User: The target is a VRR-NUC domain-containing protein from Mycobacteriales.

Target sequence: MDFAMRYDRWYRPWATLFGLGPKWTTIRVVDDILDVKHGWAFCIDVPLKDIKSARLICERPFALGVHPMGDAWLVNGSRHGIVELKFARPVTSKTAKLWAGTWAEVRCLYISLTEPDGFIGALKSRI

Starting minibinder: SPILALMLIIDIIYMLALRYGIENGPENEEAKELAMRIMQDASKIEKELRKLFAPEEAAEEAAEQ

Predicted starting complex, target first:
Amino acid sequence: MDFAMRYDRWYRPWATLFGLGPKWTTIRVVDDILDVKHGWAFCIDVPLKDIKSARLICERPFALGVHPMGDAWLVNGSRHGIVELKFARPVTSKTAKLWAGTWAEVRCLYISLTEPDGFIGALKSRI
Amino acid sequence: SPILALMLIIDIIYMLALRYGIENGPENEEAKELAMRIMQDASKIEKELRKLFAPEEAAEEAAEQ
């Protein structure tokens, strides 16, 4: 099952210019793995069994793009439709590993989705 | 809007620093530290600019709906 990242209309052309647009962004659930790729900036494969919780949040993040925040990563094209994924154990992405020490482990991931409730439902139906 | 333009410019600085750190950081700790410092400073500026942009963003979001 494939899902689309939500992009604010004013941001989408700029994200596309930097290689972070929809064409290079994948949010996919296959074989009990959540695969999230956001262009050149972020790539992670998370076993669904390692996802502790998934919820739509009301808070609007301060920024767009890819922002490590300690052991949390904000990977979004919009300040809306934000799904919070908390992991039962740290997950290392290729991108997080490059920042060894400060941002090496991902325990929490924030993603903007066009259909967040459908995404959350798909995760819960496969757990 | 001048606030939106400033936010886009700061986001560009942030993204270029992120890319620089990804490309050079594994082999150069000084480059990694510089990239992280630039990203952190840009994020602080983004937070302040977002406070000023919030009314314009709300209007744009309404137009998209």
């Amino acid at each position: 099952m494939d899902f689309a990242m939500r992009y604010d209309r004013w941001y989408r052309p700029w994200a596309t210019l930097f290689g972070l647009g929809p064409k290079w962004t994948t949010i996919r659930v296959v074989d009990d793995i959540l695969d999230v790729k956001h262009g050149w900036a972020f790539c992670i494969d998370v076993p669904l069994k390692d996802i502790k919780s998934a919820r739509l949040i009301c808070e609007r993040p301060f920024a767009l793009g890819v922002h490590p925040m300690g052991d949390a990563w904000l990977v979004n094209g919009s300040r809306h439709g934000i799904v919070e994924l908390k992991f039962a154990r740290p997950v290392t992405s290729k991108t997080a590993k490059l920042w060894a020490g400060t941002w090496a482990e991902v325990r929490c991931l924030y993603i903007s989705l066009t259909e967040p409730d459908g995404f959350i439902g798909a995760l819960k139906s496969r757990i | 809007s001048p606030i939106l333009a400033l936010m886009l410019i700061i986001d560009i600085i942030y993204m270029l620093a992120l890319r620089y750190g990804i490309e050079n950081g594994p082999e150069n700790e000084e480059a990694k530290e510089l990239a992280m410092r630039i990203m952190q400073d840009a994020s602080k500026i983004e937070k302040e600019l977002r406070k000023l942009f919030a009314p314009e963003e709300a209007a744009e979001e309404a137009a998209e709906q």

Reply: All the structures and binding outcomes here are computed predictions, not measurements.

User: The first round swaps binder L18, which rests against target W40, V66 and W99. What does L18D do?

Reply: The variant is predicted to bind far more weakly than the start, with no reliable placement on the target. Burying a charged carboxylate among nonpolar side chains is probably costly.

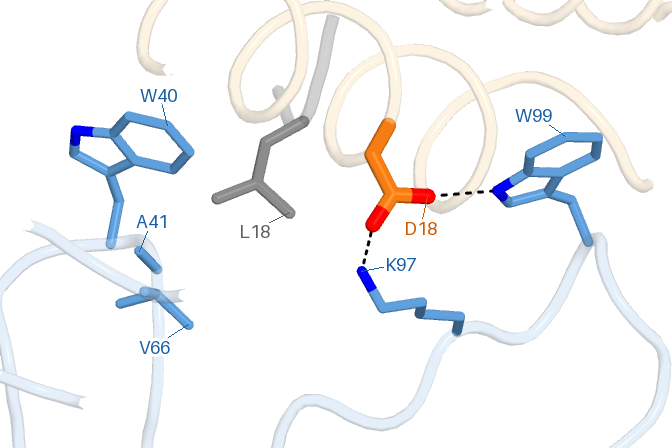
L18D is shown near target W40, V66 and W99, with the old side chain gray, the new one orange and target residues blue. Here and below, any dashes link polar atoms that lie close in one sampled model; the description keeps to bonds found in a majority of the models.

User: What about Y14S with R19V? Y14 touches target V66 and H67 and hydrogen-bonds to the V66 backbone, while R19 lies against target W40.

Reply: This pair is predicted to bind much more weakly, and its position is uncertain. Shorter side chains may give up useful packing, but neither swap can be singled out.

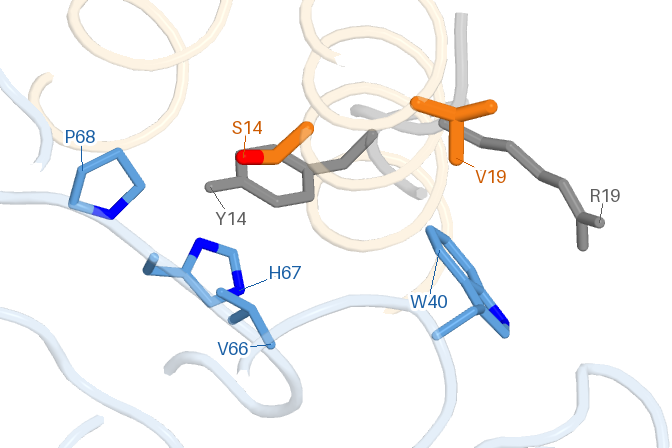
Y14S and R19V are shown with target W40, V66 and H67.

User: In helix 2, R50 hydrogen-bonds to the backbone of target F62 and sits against the similarly charged target R79. How does R50Q fare?

Reply: It is predicted to bind about as tightly, so the start remains the running best. Q50 touches F62 without the hydrogen bond. Relief from charge repulsion may offset that loss.

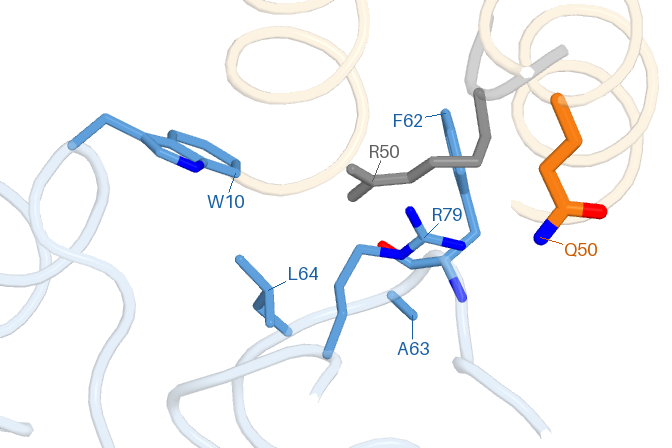
R50Q is shown with target F62 and R79.

User: And L18A, at the leucine beside target W40, V66 and W99?

Reply: With alanine, the design is predicted to bind more weakly, and no dependable pose emerges. The drop is smaller than with aspartate, suggesting that lost bulk hurts and added charge hurts further.

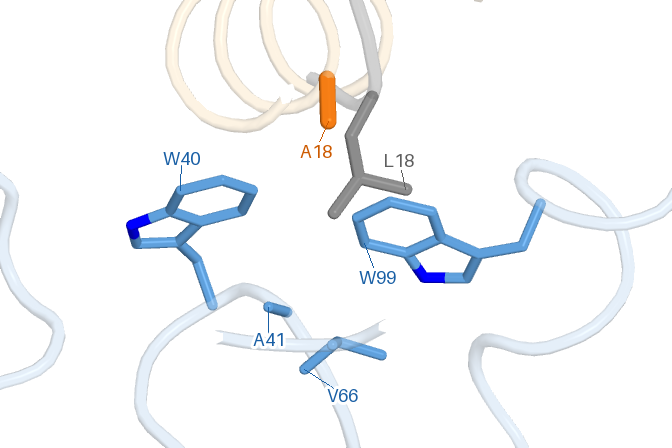
L18A is shown with target W40, V66 and W99.

User: M36, in helix 2, contacts target W99 and W103. What happens with M36K?

Reply: Predicted binding is essentially unchanged, and the swap is not kept. K36 retains those contacts and hydrogen-bonds to the backbone of target A100. However, the binder shifts, losing hydrogen bonds from its Y14 to target V66 and its E46 to target H67, which may cancel the gain.

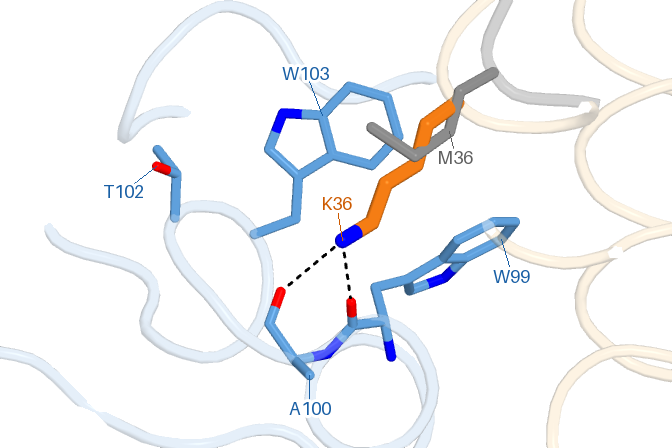
M36K is shown with target W99, A100 and W103.

User: What about I12W, where helix 1 meets target W14 and F18?

Reply: The variant is predicted to bind about as tightly as the start, which stays. The new tryptophan touches the same rings, and binder L16 now reaches target F18. Extra bulk seems tolerated here but unrewarded.

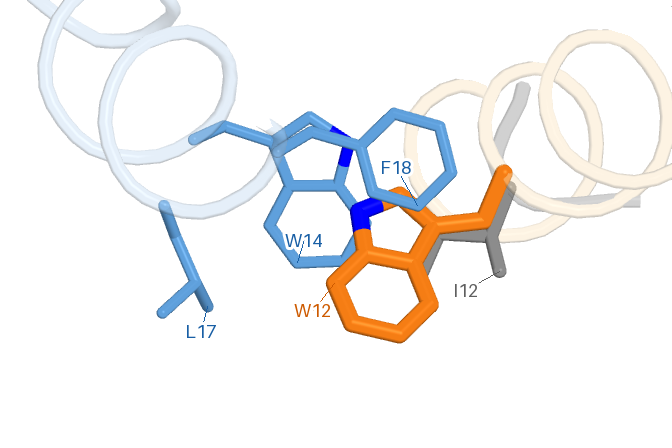
I12W is shown with target W14 and F18.

User: P26, in the binder's loop, only grazes target L98. What does P26M do?

Reply: It is predicted to bind more weakly, without a trustworthy pose. So slight a contact does not explain this, though proline's rigid backbone may help shape the turn between the helices.

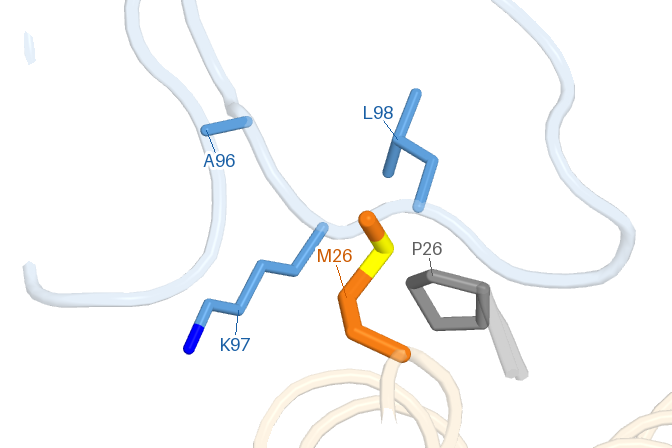
P26M is shown with target A96, K97 and L98.

User: This round pairs L18K with Q65L. L18 contacts target W40, V66 and W99, while the binder's terminal Q65 has no lasting partner.

Reply: Together they are predicted to bind far more weakly, and the binder cannot be placed with confidence. The other L18 swaps make lysine's charge the likelier cause, although Q65L is not tested alone.

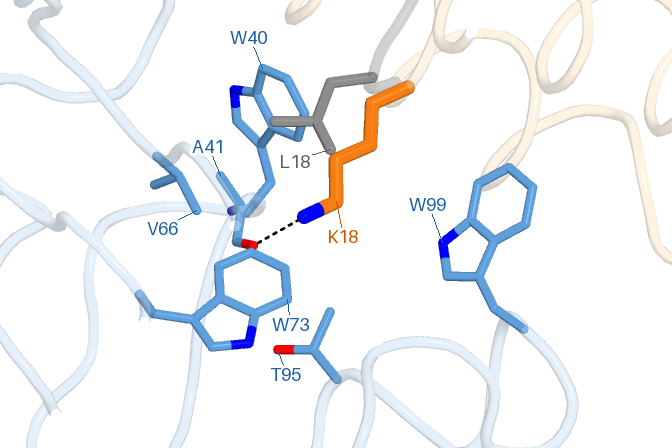
L18K is shown with target W40, V66, W73 and W99.

User: D11, in helix 1, lightly brushes target L64 and H67. How about D11T?

Reply: This design is predicted to bind more tightly and becomes the running best. T11 nestles against target Y11 and L64 and hydrogen-bonds to the L64 backbone. The pose shifts, bringing binder L6 and M7 onto target F62, while binder Y14 loses its hydrogen bond to target V66. Threonine probably suits this spot because it offers a methyl for packing and a hydroxyl for bonding, with no charge to bury.

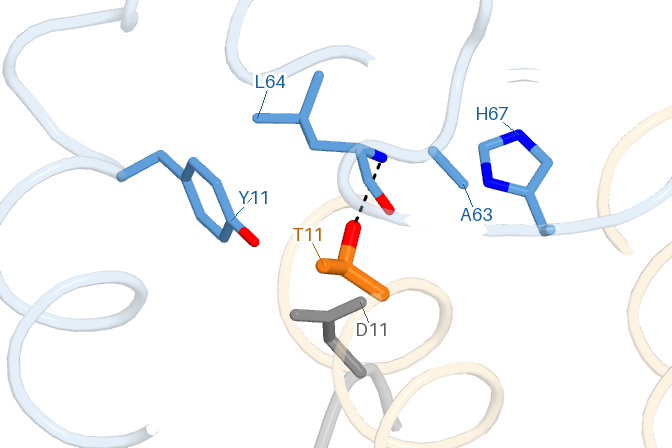
D11T is shown with target Y11, L64 and H67.

User: With T11 in place, what do R19T and G21M do? R19 leans on target W40, and G21 skims target W99.

Reply: The pair is predicted to bind about as tightly as the running best and is set aside. T19 scarcely reaches W40, M21 meets target W103, and binder L18 loses target A41 and W99. Gains and losses may balance.

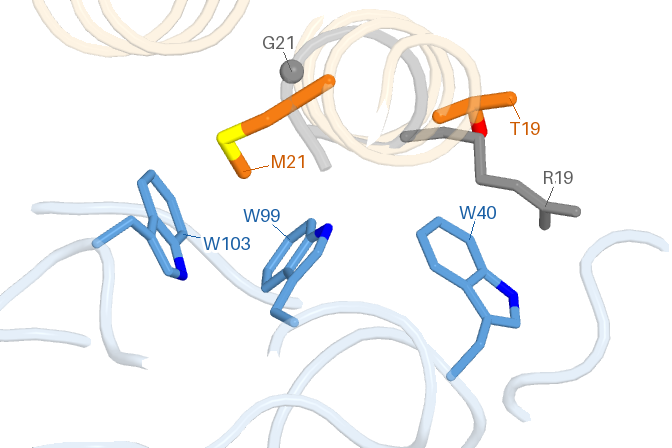
R19T and G21M are shown with target W40, W99 and W103.

User: And R19Q alone, at that same contact with target W40?

Reply: Predicted binding holds level, so R19 stays. Glutamine still lies against W40, suggesting that this contact does not need a positive charge.

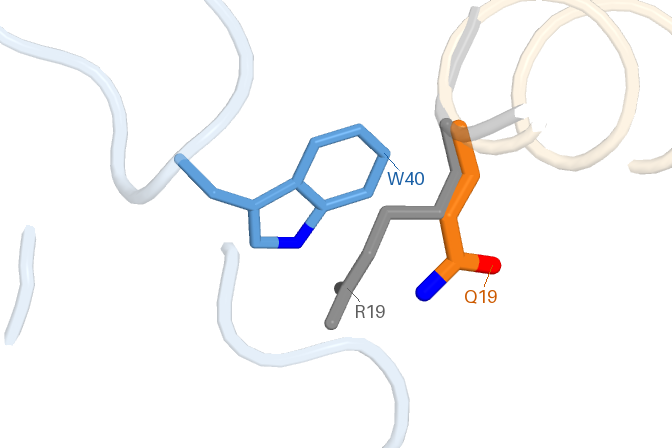
R19Q is shown with target W40.

User: Binder R50 now touches target F62 and hydrogen-bonds to the backbone of target R60. What about R50E?

Reply: The glutamate variant is predicted to bind more weakly. E50 keeps the F62 contact but loses the hydrogen bond, plausibly because a carboxylate cannot donate one to a backbone carbonyl.

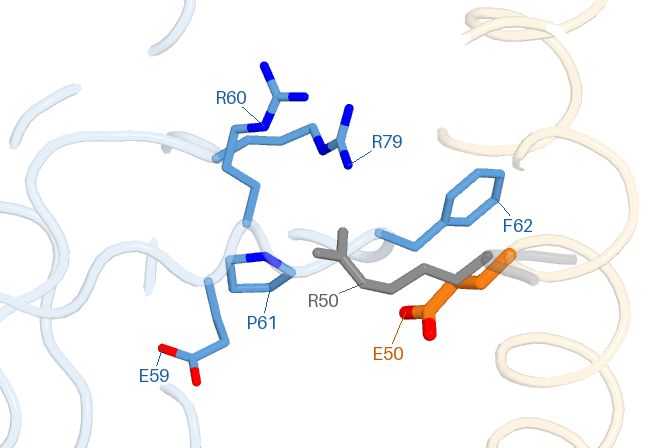
R50E is shown with target R60, F62 and R79.

User: How does I3M with L18R fare? I3 grazes target F62, and L18 now sits among target W40, A41, V66, W73 and W99.

Reply: It is predicted to bind far more weakly, with no credible pose. The effect of I3M cannot be separated, but every variant with a charge at binder position 18 fares similarly, pointing to a pocket that prefers nonpolar groups.

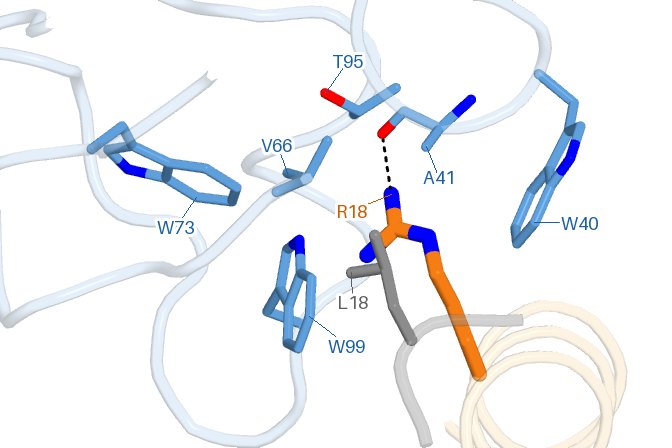
L18R is shown with target W40, A41, V66, W73 and W99.

User: What does M36K do on the design carrying T11? Here M36 contacts target W99, A100 and W103.

Reply: Now it is predicted to bind more tightly, giving a new running best. K36 lies against A100 and W103 and hydrogen-bonds to the A100 backbone, while binder I22 picks up W99. Lysine's carbon chain can cover a ring while its tip donates a hydrogen bond. That bond also forms in the earlier M36K round, so the difference may be that no hydrogen bonds are lost elsewhere this time.

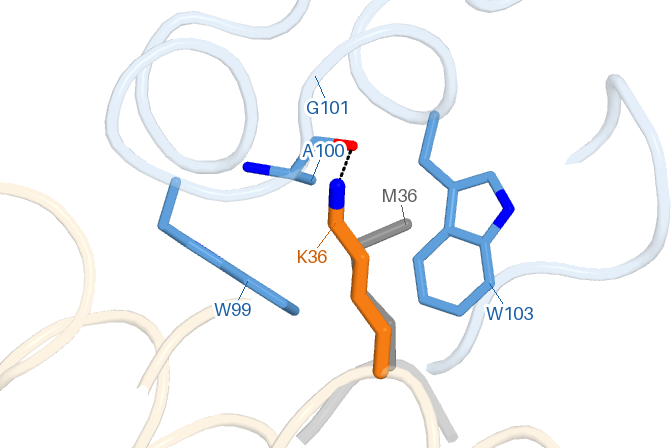
M36K is shown with target W99, A100, G101 and W103.

User: L4, early in helix 1, touches target W10. What about L4R?

Reply: It is predicted to bind neither more tightly nor more weakly, and L4 stays. Arginine also rests on W10, probably with its charged end free to reach water.

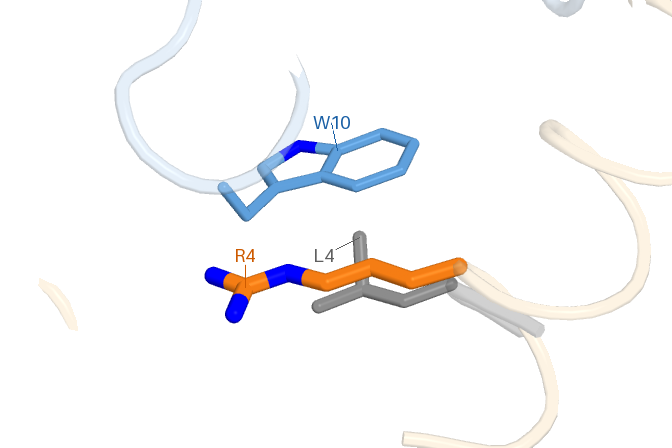
L4R is shown with target W10.

User: What happens with L6A and Q40R? L6 contacts target F62, and Q40, in helix 2, contacts target W103.

Reply: The combination is predicted to bind more tightly, so both swaps join the running best. Each new residue keeps the same partner, and binder I12 regains target F18. Arginine may interact well with the tryptophan ring, or alanine may ease the fit beside F62, but neither swap is isolated.

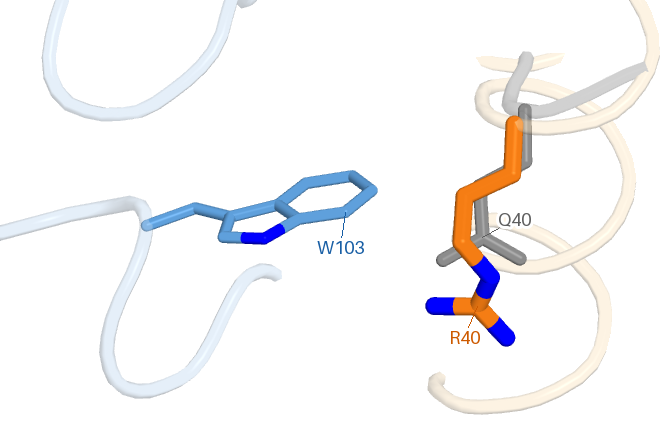
Q40R is shown with target W103.

User: And R50K? The arginine hydrogen-bonds to the backbone of target R60, touches target F62 and lies near target R79.

Reply: With lysine, the design is predicted to bind more weakly, so R50 stays. K50 touches F62 but lacks the hydrogen bond, and binder K36 loses its packing against target A100. Since both lysine and glutamate fall short, arginine's reach and bonding probably matter more than its charge. The neutral R50Q result comes from the starting design, which has no such bond to R60 to lose.

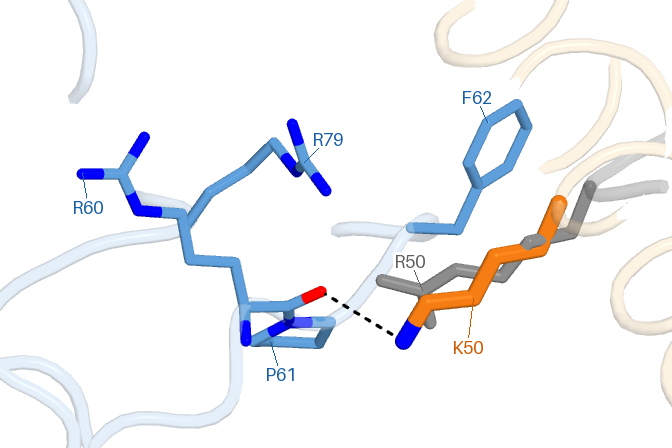
R50K is shown with target R60, F62 and R79.

User: Which design is best overall?

Reply: The one carrying L6A, D11T, M36K and Q40R, which is predicted to bind far more tightly than the start.

Its sequence: SPILAAMLIITIIYMLALRYGIENGPENEEAKELAKRIMRDASKIEKELRKLFAPEEAAEEAAEQ

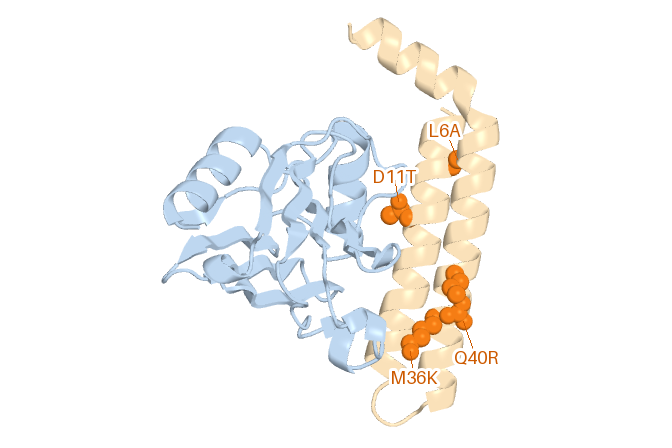
The final complex is shown with the target pale blue, the binder pale orange and side chains that differ from the start as orange spheres.

User: What does this target want from a binder?

Reply: The predictions favor nonpolar packing against its aromatic surface, supported by hydrogen bonds to its loop backbones. In binder helix 1, that means leucine at 18 among target W40, V66, W73 and W99, and a small, uncharged hydrogen-bonding residue such as threonine at 11, beside target L64. In helix 2, they favor lysine at 36 near target A100 once T11 is present, and arginine at 50 reaching the backbone of target R60. Arginine at 40, against target W103, is favored together with alanine at 6.

Binder positions 4, 12 and 19 tolerate arginine, tryptophan and glutamine, respectively. The predictions argue against charging or shrinking binder L18, shortening its Y14 and R19 together, or giving up its loop proline at 26.